# Fitting an antibody to a charged haloarchaeal surface

How does an antibody grip a surface that is so comfortable in water? The target, a metal-binding protein from Halobacteriales, offers helices and loops crowded with glutamate, aspartate and arginine, with nonpolar side chains scattered among them. Covering a charge means stripping away its water, while covering a nonpolar spot pays only if the shapes match.

The target sequence is: MQKTELLHLHSLFAELKRHLEREDAIDGPLEPYESMAVRPAHAHRSKDRHREATIELASTIADELAKNSKYADDGQVSTAAADG

The binder is an antibody Fv, and it starts as: VH: QVQLVQSGAEVKKPGASVKVSCKASGYTFTYYAIHWVRQAPGQGLEWMGWIKTKRGGTNYAQKFQGRVTMTRDTSISTAYMELSRLRSDDTAVYYCARTNYGYDSDGDYPKGYWGQGTLVTVSS VL: DIQMTQSPSSLSASVGDRVTITCRASQSIYYFLNWYQQKPGKAPKLLIYAADNLASGVPSRFSGSGSGTDFTLTISSLQPEDFATYYCQQNRRPPYTFGQGTKVEIK

This is the structural model for those sequences.
Amino acid sequence: MQKTELLHLHSLFAELKRHLEREDAIDGPLEPYESMAVRPAHAHRSKDRHREATIELASTIADELAKNSKYADDGQVSTAAADG
Amino acid sequence: QVQLVQSGAEVKKPGASVKVSCKASGYTFTYYAIHWVRQAPGQGLEWMGWIKTKRGGTNYAQKFQGRVTMTRDTSISTAYMELSRLRSDDTAVYYCARTNYGYDSDGDYPKGYWGQGTLVTVSS
Amino acid sequence: DIQMTQSPSSLSASVGDRVTITCRASQSIYYFLNWYQQKPGKAPKLLIYAADNLASGVPSRFSGSGSGTDFTLTISSLQPEDFATYYCQQNRRPPYTFGQGTKVEIK
């Protein structure tokens, strides 16, 4: 995959994240993605950094959706950090 | 301009509770998490936990489980950390810190966003 | 929990010296590492994020390197205002632990 194609994919998932946050479907900000400090606009970051960020973003969105009580009845097990 | 302003210094006796506030301004409060970090006199930094401000989800360091409660009031853009059953070794400066990135961050280079600190002294 | 170990605990150096501080994680944290500078009575100041990215407003004499478990903060030419304590912090997994700190003293 070319870097420009990967940047487009990273942008697409970032837009999905923003949409889901606005719809209150996930509880942002999304760790560990946010802490990777790699955004689609950071064109100077390596292809590997963007690939890792894109994968982590997709995975974290999925995990957050599984934790939303509206979707929990589908048998999803949440491992999200919570208070004791 | 992002700003975190904390409540004033407190003196407490062992066994009491303290609640420190952190008022945020200059950004959309519900888009960023708040971390709490403390520093005992002459010692290093110790992470206590974070709170996601939109829905109130929390994560506490195991050392503080059962004694710490982190909350927020989105109507006044304020985060709170309450520590109960205080001991003398809880004497520290308590800092709030906002995450560098949140919902509306793209392309920005972070500066680091910390409150000024709140000294809590626990003495008999 | 991920343990963060800094080395050295303290050092003394002259203005203009190259200073190197290391930080080791007890398990891989990839590049999820921040560096902070703290002066007495002040909140920590972010220097480096994601191992090697300079925070906004930080002088270019500061740089970070490393990934996985071994990380380095370098000050290429130490200045009088760089007297401070430096901390690393991992932010891969909660609890987001700090190193014990490195005190840098100017001769």

Residues are numbered sequentially along each chain, not by an antibody convention. Binder residues are labelled heavy or light. All structures are computed, and every statement about binding comes from a prediction for the interface, not a measurement.

Each round mutates the best design so far, called the parent, and only a mutant that improves on it takes its place. The first parent has no reliably modelled position on the target.

## The binding loops of both chains

What does heavy Tyr31→Trp, in CDR-H1, do? Predicted affinity is about the same. The larger ring only grazes the target's Pro29, probably too little contact to anchor the antibody, and the starting design remains the parent.

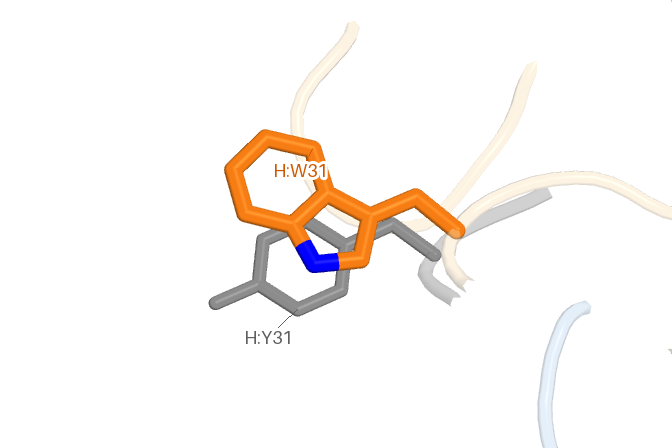
Heavy Tyr31→Trp, with no target residue near enough to draw; close-ups show the old side chain gray, the new one orange and target residues blue. Here and below, any dashes link polar atoms that lie close in one sampled model; only those that persist from model to model count as bonds in the text.

How does light Asn53→Tyr, in CDR-L2, fare? It leaves predicted affinity essentially unchanged. The tyrosine lies against the target's Arg45. Aromatic rings often pair well with arginine, but this contact brings no evident benefit and is not kept.

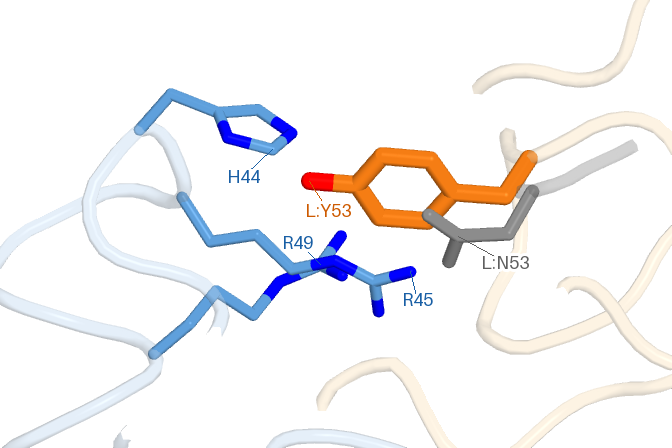
Light Asn53→Tyr with the target's His44, Arg45 and Arg49.

What follows from heavy Gly102→Ser, in CDR-H3? Predicted affinity is lower. Neither the parent nor the mutant docks convincingly, so contacts cannot explain the drop. Glycine allows backbone shapes that other residues resist, which may matter in this loop.

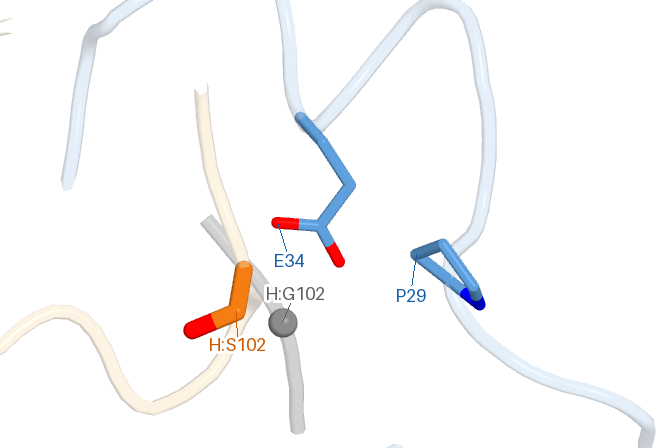
Heavy Gly102→Ser with the target's Pro29 and Glu34.

And light Phe32→Met, in CDR-L1? Predicted affinity is far higher. The antibody now takes up a definite position, with the methionine resting on the target's Pro32, Ser35 and Met36, a helical patch free of charge. A slender, flexible chain can presumably follow this surface where a rigid ring cannot. The mutant becomes the parent.

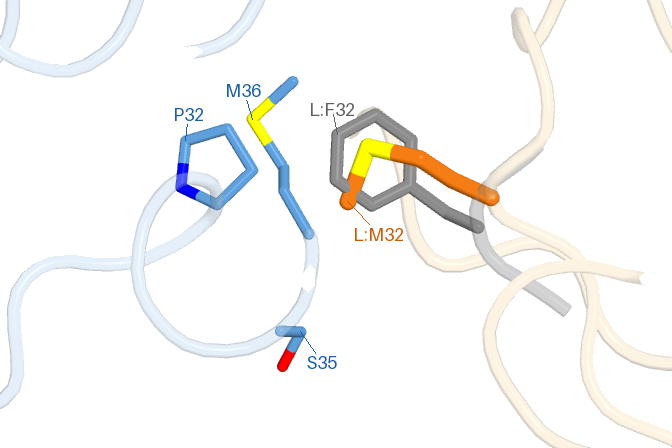
Light Phe32→Met with the target's Pro32, Ser35 and Met36.

## Around the target's Pro29 and Met36

What happens with heavy Ala33→Met, in CDR-H1? Predicted affinity hardly moves. Alanine already touches the target's Pro29, and methionine keeps that contact while reaching on to the target's Glu31. Elsewhere, light Tyr30 settles against the target's Glu56. The extra reach earns nothing clear, so alanine stays.

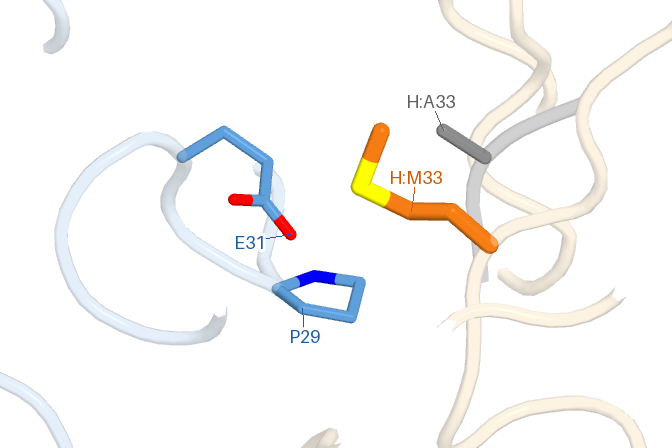
Heavy Ala33→Met with the target's Pro29 and Glu31.

How does heavy Ala33→Ile compare with the same parent? This time predicted affinity is higher. Isoleucine has the same partner as alanine, the target's Pro29, but it branches close to the backbone and may fit the proline ring more snugly than either alanine or methionine.

The rest of the interface adjusts too. Heavy Arg55 meets the target's Asp24, and light Tyr30 touches the target's Met36 and hydrogen-bonds to its Glu56, while light Asp52 loses a salt bridge to the target's Arg45. The benefit may therefore be partly indirect. Isoleucine is carried forward.

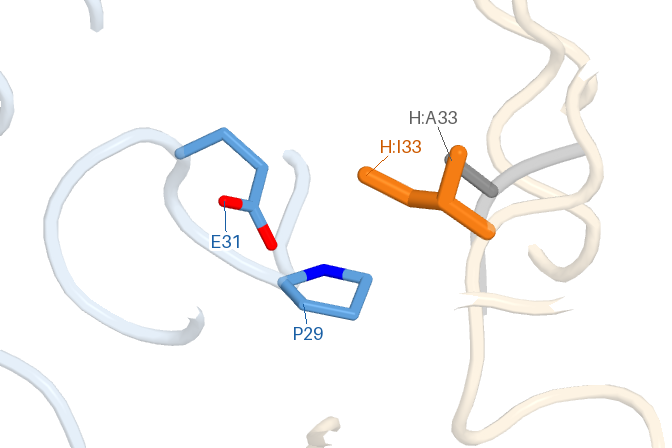
Heavy Ala33→Ile with the target's Pro29 and Glu31.

What comes of heavy Tyr103→Ile / light Tyr31→Phe, in CDR-H3 and CDR-L1? Together they give a higher predicted affinity. Heavy Ile103 keeps the tyrosine's contact with the target's Glu21 and adds its Gly28 and Pro29. Light Phe31, lacking a hydroxyl, gives up a hydrogen bond to the backbone of the target's Met36, but still lies against Met36 and Arg49 and now reaches Val38.

Light Asp52 also regains its salt bridge to the target's Arg45, and light Tyr30 loses its hydrogen bond to the target's Glu56. Broader nonpolar packing is a plausible reason for the gain, though neither mutation can be credited alone. Both enter the parent.

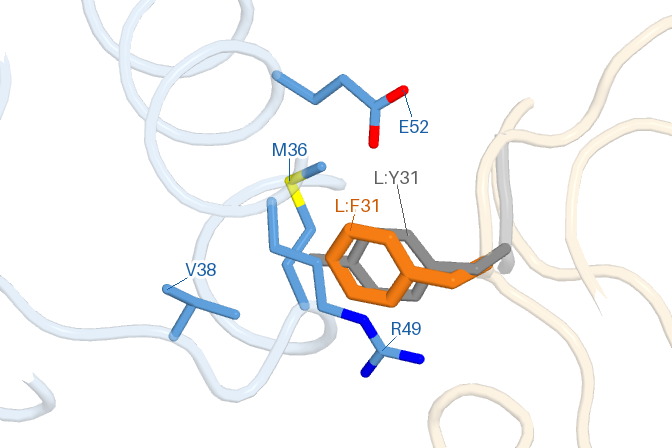
Light Tyr31→Phe with the target's Met36, Val38, Arg49 and Glu52.

## Beside the target's Ala37

What is the effect of heavy Gly102→His? The mutant has a lower predicted affinity and is dropped. Glycine only brushes the target's Pro29 and Glu34, whereas histidine lies against its Ala37. Heavy Tyr101 leaves Ala37 for the target's Pro29 and a hydrogen bond to its Glu31, and heavy Ile103 loses the target's Gly28 and Pro29. Since serine also did harm here, the loop seems to need glycine's small size or backbone freedom.

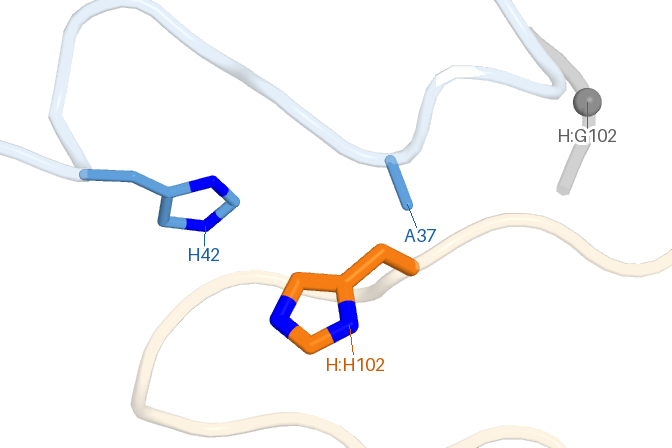
Heavy Gly102→His with the target's Ala37 and His42, the old binder laid onto the new pose.

What about light Tyr49→Arg / light Arg92→His, in the framework and CDR-L3? Predicted affinity comes out lower, and the parent stands. Light Tyr49 covered the target's Ala37, but arginine only skims Ser35 and Ala37. Light Arg92 formed a salt bridge with the target's Glu56, but the shorter, mostly neutral histidine makes only glancing contact with Pro32 and Glu56.

Heavy Tyr101 and heavy Ile103 shift just as in the previous round, and heavy Ile33 picks up the target's Glu31. Disturbed packing in CDR-H3 may be a shared cause of both declines, but this round cannot divide the blame between its mutations.

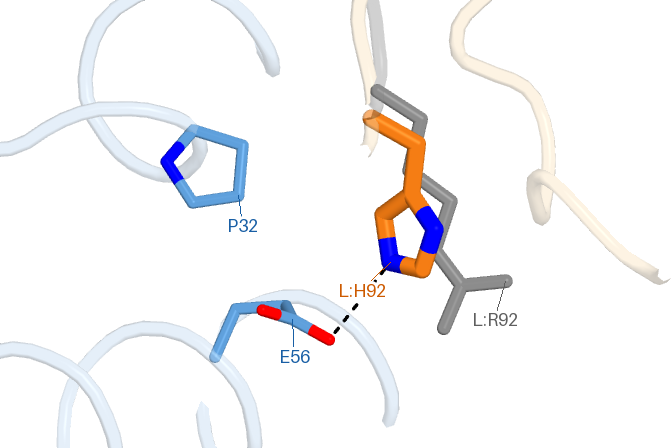
Light Arg92→His with the target's Pro32 and Glu56.

## CDR-H1, CDR-L1 and CDR-L3

How does the design respond to heavy Tyr31→Lys? There is no real change in predicted affinity. Lysine, like tyrosine, merely grazes the target's Pro29, although heavy Lys52 gains a contact with the target's Gly28. With tryptophan also neutral earlier, this position appears too peripheral to matter much. Tyrosine stays.

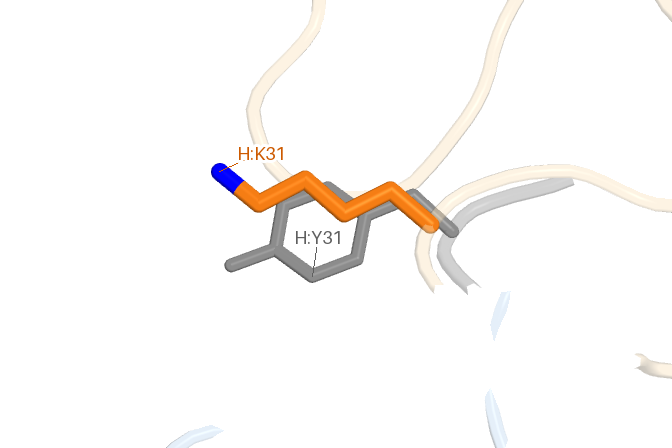
Heavy Tyr31→Lys, with no target residue near enough to draw.

Where does light Met32→Leu / light Arg93→Glu lead? Predicted affinity stays about level, so neither is adopted. Leucine covers the same Pro32, Ser35 and Met36 of the target as methionine. In CDR-L3, glutamate abandons the arginine's salt bridge to the target's Glu56 and finds no lasting partner. Unless opposing effects cancel, another aliphatic chain can serve at light 32 and this salt bridge is dispensable.

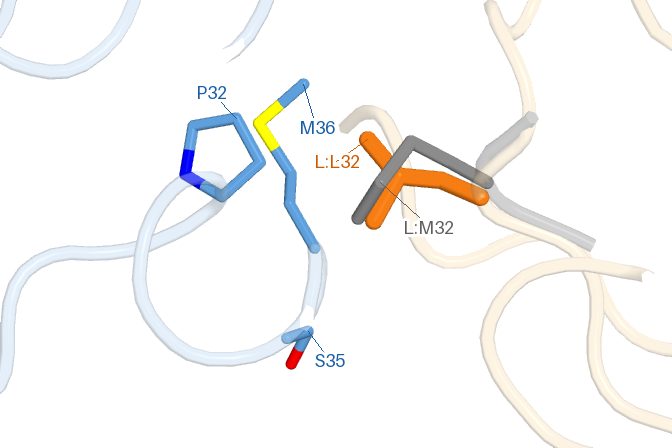
Light Met32→Leu with the target's Pro32, Ser35 and Met36.

What does light Met32→Phe do in the current parent? It makes predicted affinity far lower. The ring still touches the target's Pro32 and Met36, but loses Ser35 and meets Glu56 instead. Light Tyr30 loses its packing against the target's Glu56, and the salt bridges from light Arg93 to Glu56 and from light Asp52 to the target's Arg45 disappear.

Phenylalanine, methionine and leucine are all hydrophobic, so the difference probably lies in shape, with the broad ring unsettling the light chain's fit. Methionine is retained.

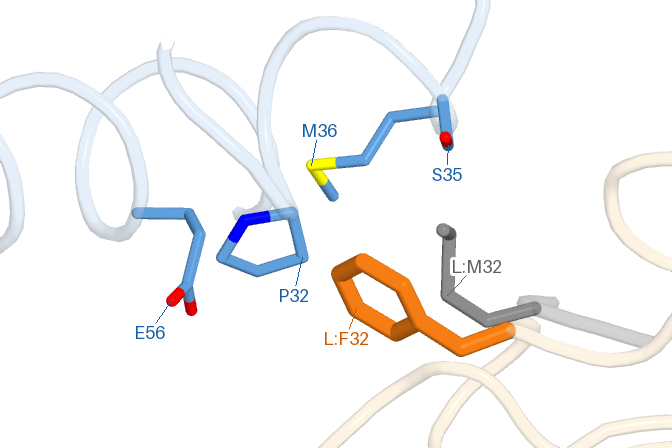
Light Met32→Phe with the target's Pro32, Ser35, Met36 and Glu56.

What is the result of light Pro94→Thr, in CDR-L3? Predicted affinity is much as before. Neither residue holds a persistent contact with the target. Replacing proline can loosen a loop, but no consequence shows here, and the parent is unchanged.

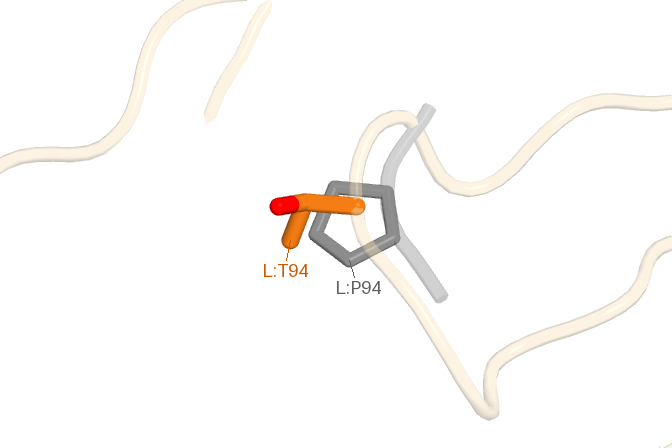
Light Pro94→Thr, with no target residue near enough to draw.

## CDR-H3, CDR-L3 and the target's charged side chains

How does heavy Tyr109→Asn, in CDR-H3, turn out? The two designs are about equal in predicted affinity. Neither the ring nor the small amide engages the target steadily, a reminder that belonging to a CDR does not put a residue in the interface. Tyrosine remains.

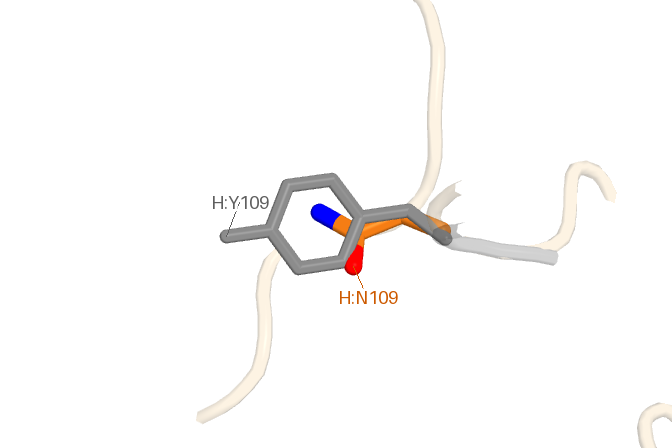
Heavy Tyr109→Asn, with no target residue near enough to draw.

What happens when heavy Asp106→Arg reverses a charge in CDR-H3? Predicted affinity holds roughly steady. Aspartate forms a salt bridge with the target's Arg39, while arginine has no stable partner. An exposed ion pair may barely repay the water it displaces, and the long arginine can probably turn away from the like charge. The mutation is not kept.

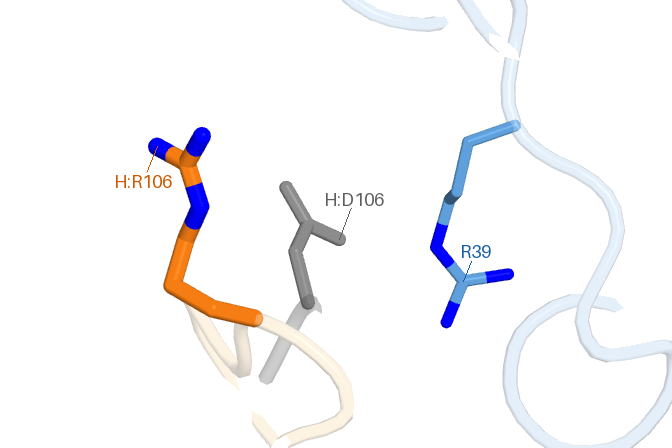
Heavy Asp106→Arg with the target's Arg39.

And light Arg92→Val? Again, predicted affinity is little changed, and the parent stays. Valine loses the salt bridge to the target's Glu56 and only brushes its Pro32, while light Tyr30 gains a hydrogen bond to Glu56 that may compensate. Losing this bridge need not be costly, then. That casts suspicion on light Tyr49→Arg in the earlier pair, although histidine at light 92 could have drawbacks of its own.

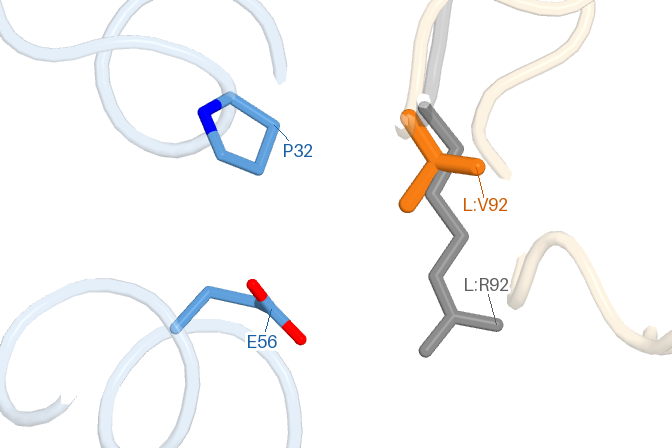
Light Arg92→Val with the target's Pro32 and Glu56.

How does heavy Asp106→Gln fare? It makes no appreciable difference to predicted affinity and is set aside. The neutral amide drops the salt bridge to the target's Arg39 and forms no steady replacement, which supports the idea that the bridge contributes little.

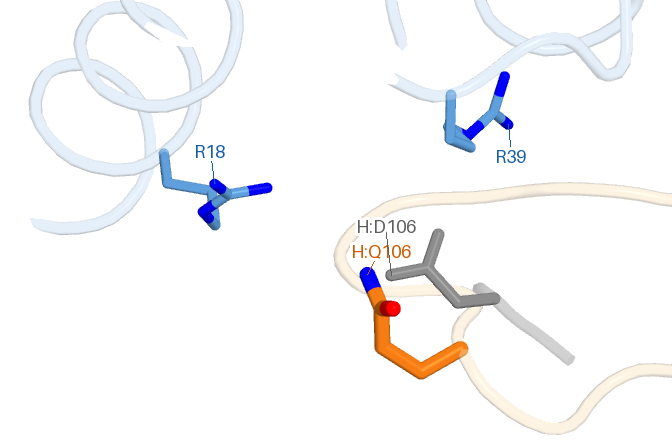
Heavy Asp106→Gln with the target's Arg18 and Arg39.

What do we get from heavy Tyr101→Leu / heavy Asp106→Leu? Predicted affinity is on a par with the parent's. Heavy Leu101 rests on the target's Glu34 and Ala37, as the tyrosine did. Heavy Leu106 trades the salt bridge for packing against the target's Arg39 and His42, and heavy Ile33 adds a contact with the target's Glu31. Nonpolar contact with these largely polar partners seems to bring no net gain, and the pair is not adopted.

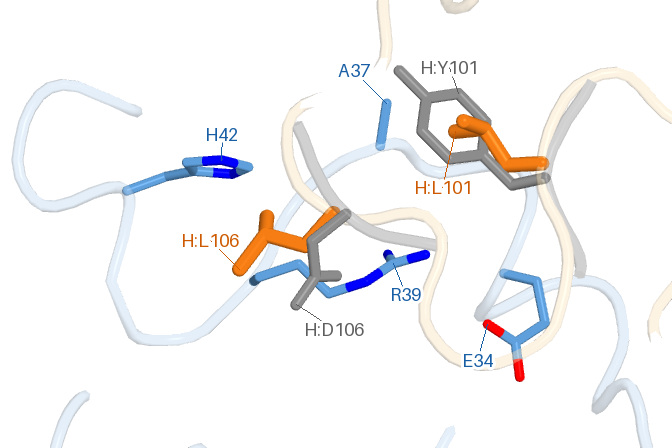
Heavy Tyr101→Leu / heavy Asp106→Leu with the target's Glu34, Ala37, Arg39 and His42.

## What this target wants

The best design is the parent formed in round seven, carrying heavy Ala33→Ile / heavy Tyr103→Ile / light Tyr31→Phe / light Phe32→Met. Its predicted affinity is far higher than that of the starting design, and its interface is modelled with confidence.

Its sequence is: VH: QVQLVQSGAEVKKPGASVKVSCKASGYTFTYYIIHWVRQAPGQGLEWMGWIKTKRGGTNYAQKFQGRVTMTRDTSISTAYMELSRLRSDDTAVYYCARTNYGIDSDGDYPKGYWGQGTLVTVSS VL: DIQMTQSPSSLSASVGDRVTITCRASQSIYFMLNWYQQKPGKAPKLLIYAADNLASGVPSRFSGSGSGTDFTLTISSLQPEDFATYYCQQNRRPPYTFGQGTKVEIK

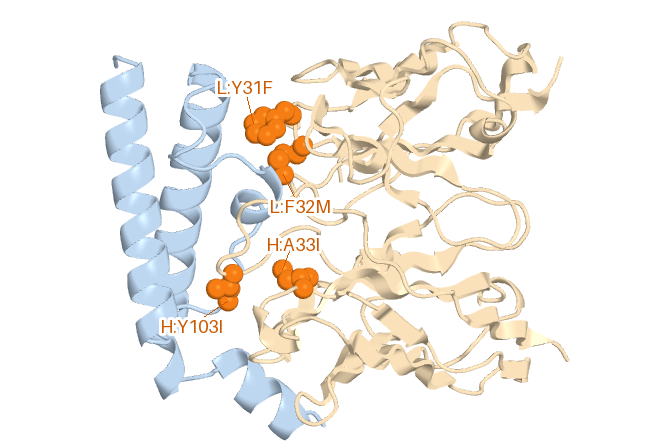
The whole final complex, with the target pale blue, the binder pale orange and side chains that differ from the start as orange spheres.

The predictions favor well-shaped nonpolar side chains on the target's uncharged patches. Light 32 matters most: it wants methionine against the target's Pro32, Ser35 and Met36, with leucine an apparent substitute. Heavy 33 prefers isoleucine on the target's Pro29. Heavy Ile103, beside that proline, and light Phe31, on the target's Met36, Val38 and Arg49, are favored as a pair. Heavy Tyr101 and light Tyr49 cover the target's Ala37.

Charged contacts surround this packing in the model. Heavy Lys52 pairs with the target's Glu64, heavy Lys54 and Arg55 with its Asp24, and light Asp52 with its Arg45 and Arg49, though none of these is tested by mutation. The salt bridges of heavy Asp106, light Arg92 and light Arg93 each appear expendable, and heavy 31, heavy 109 and light 94 tolerate the substitutions tried.

The predictions argue against combining arginine at light 49 with histidine at light 92, against replacing the glycine at heavy 102 and, most strongly, against phenylalanine at light 32.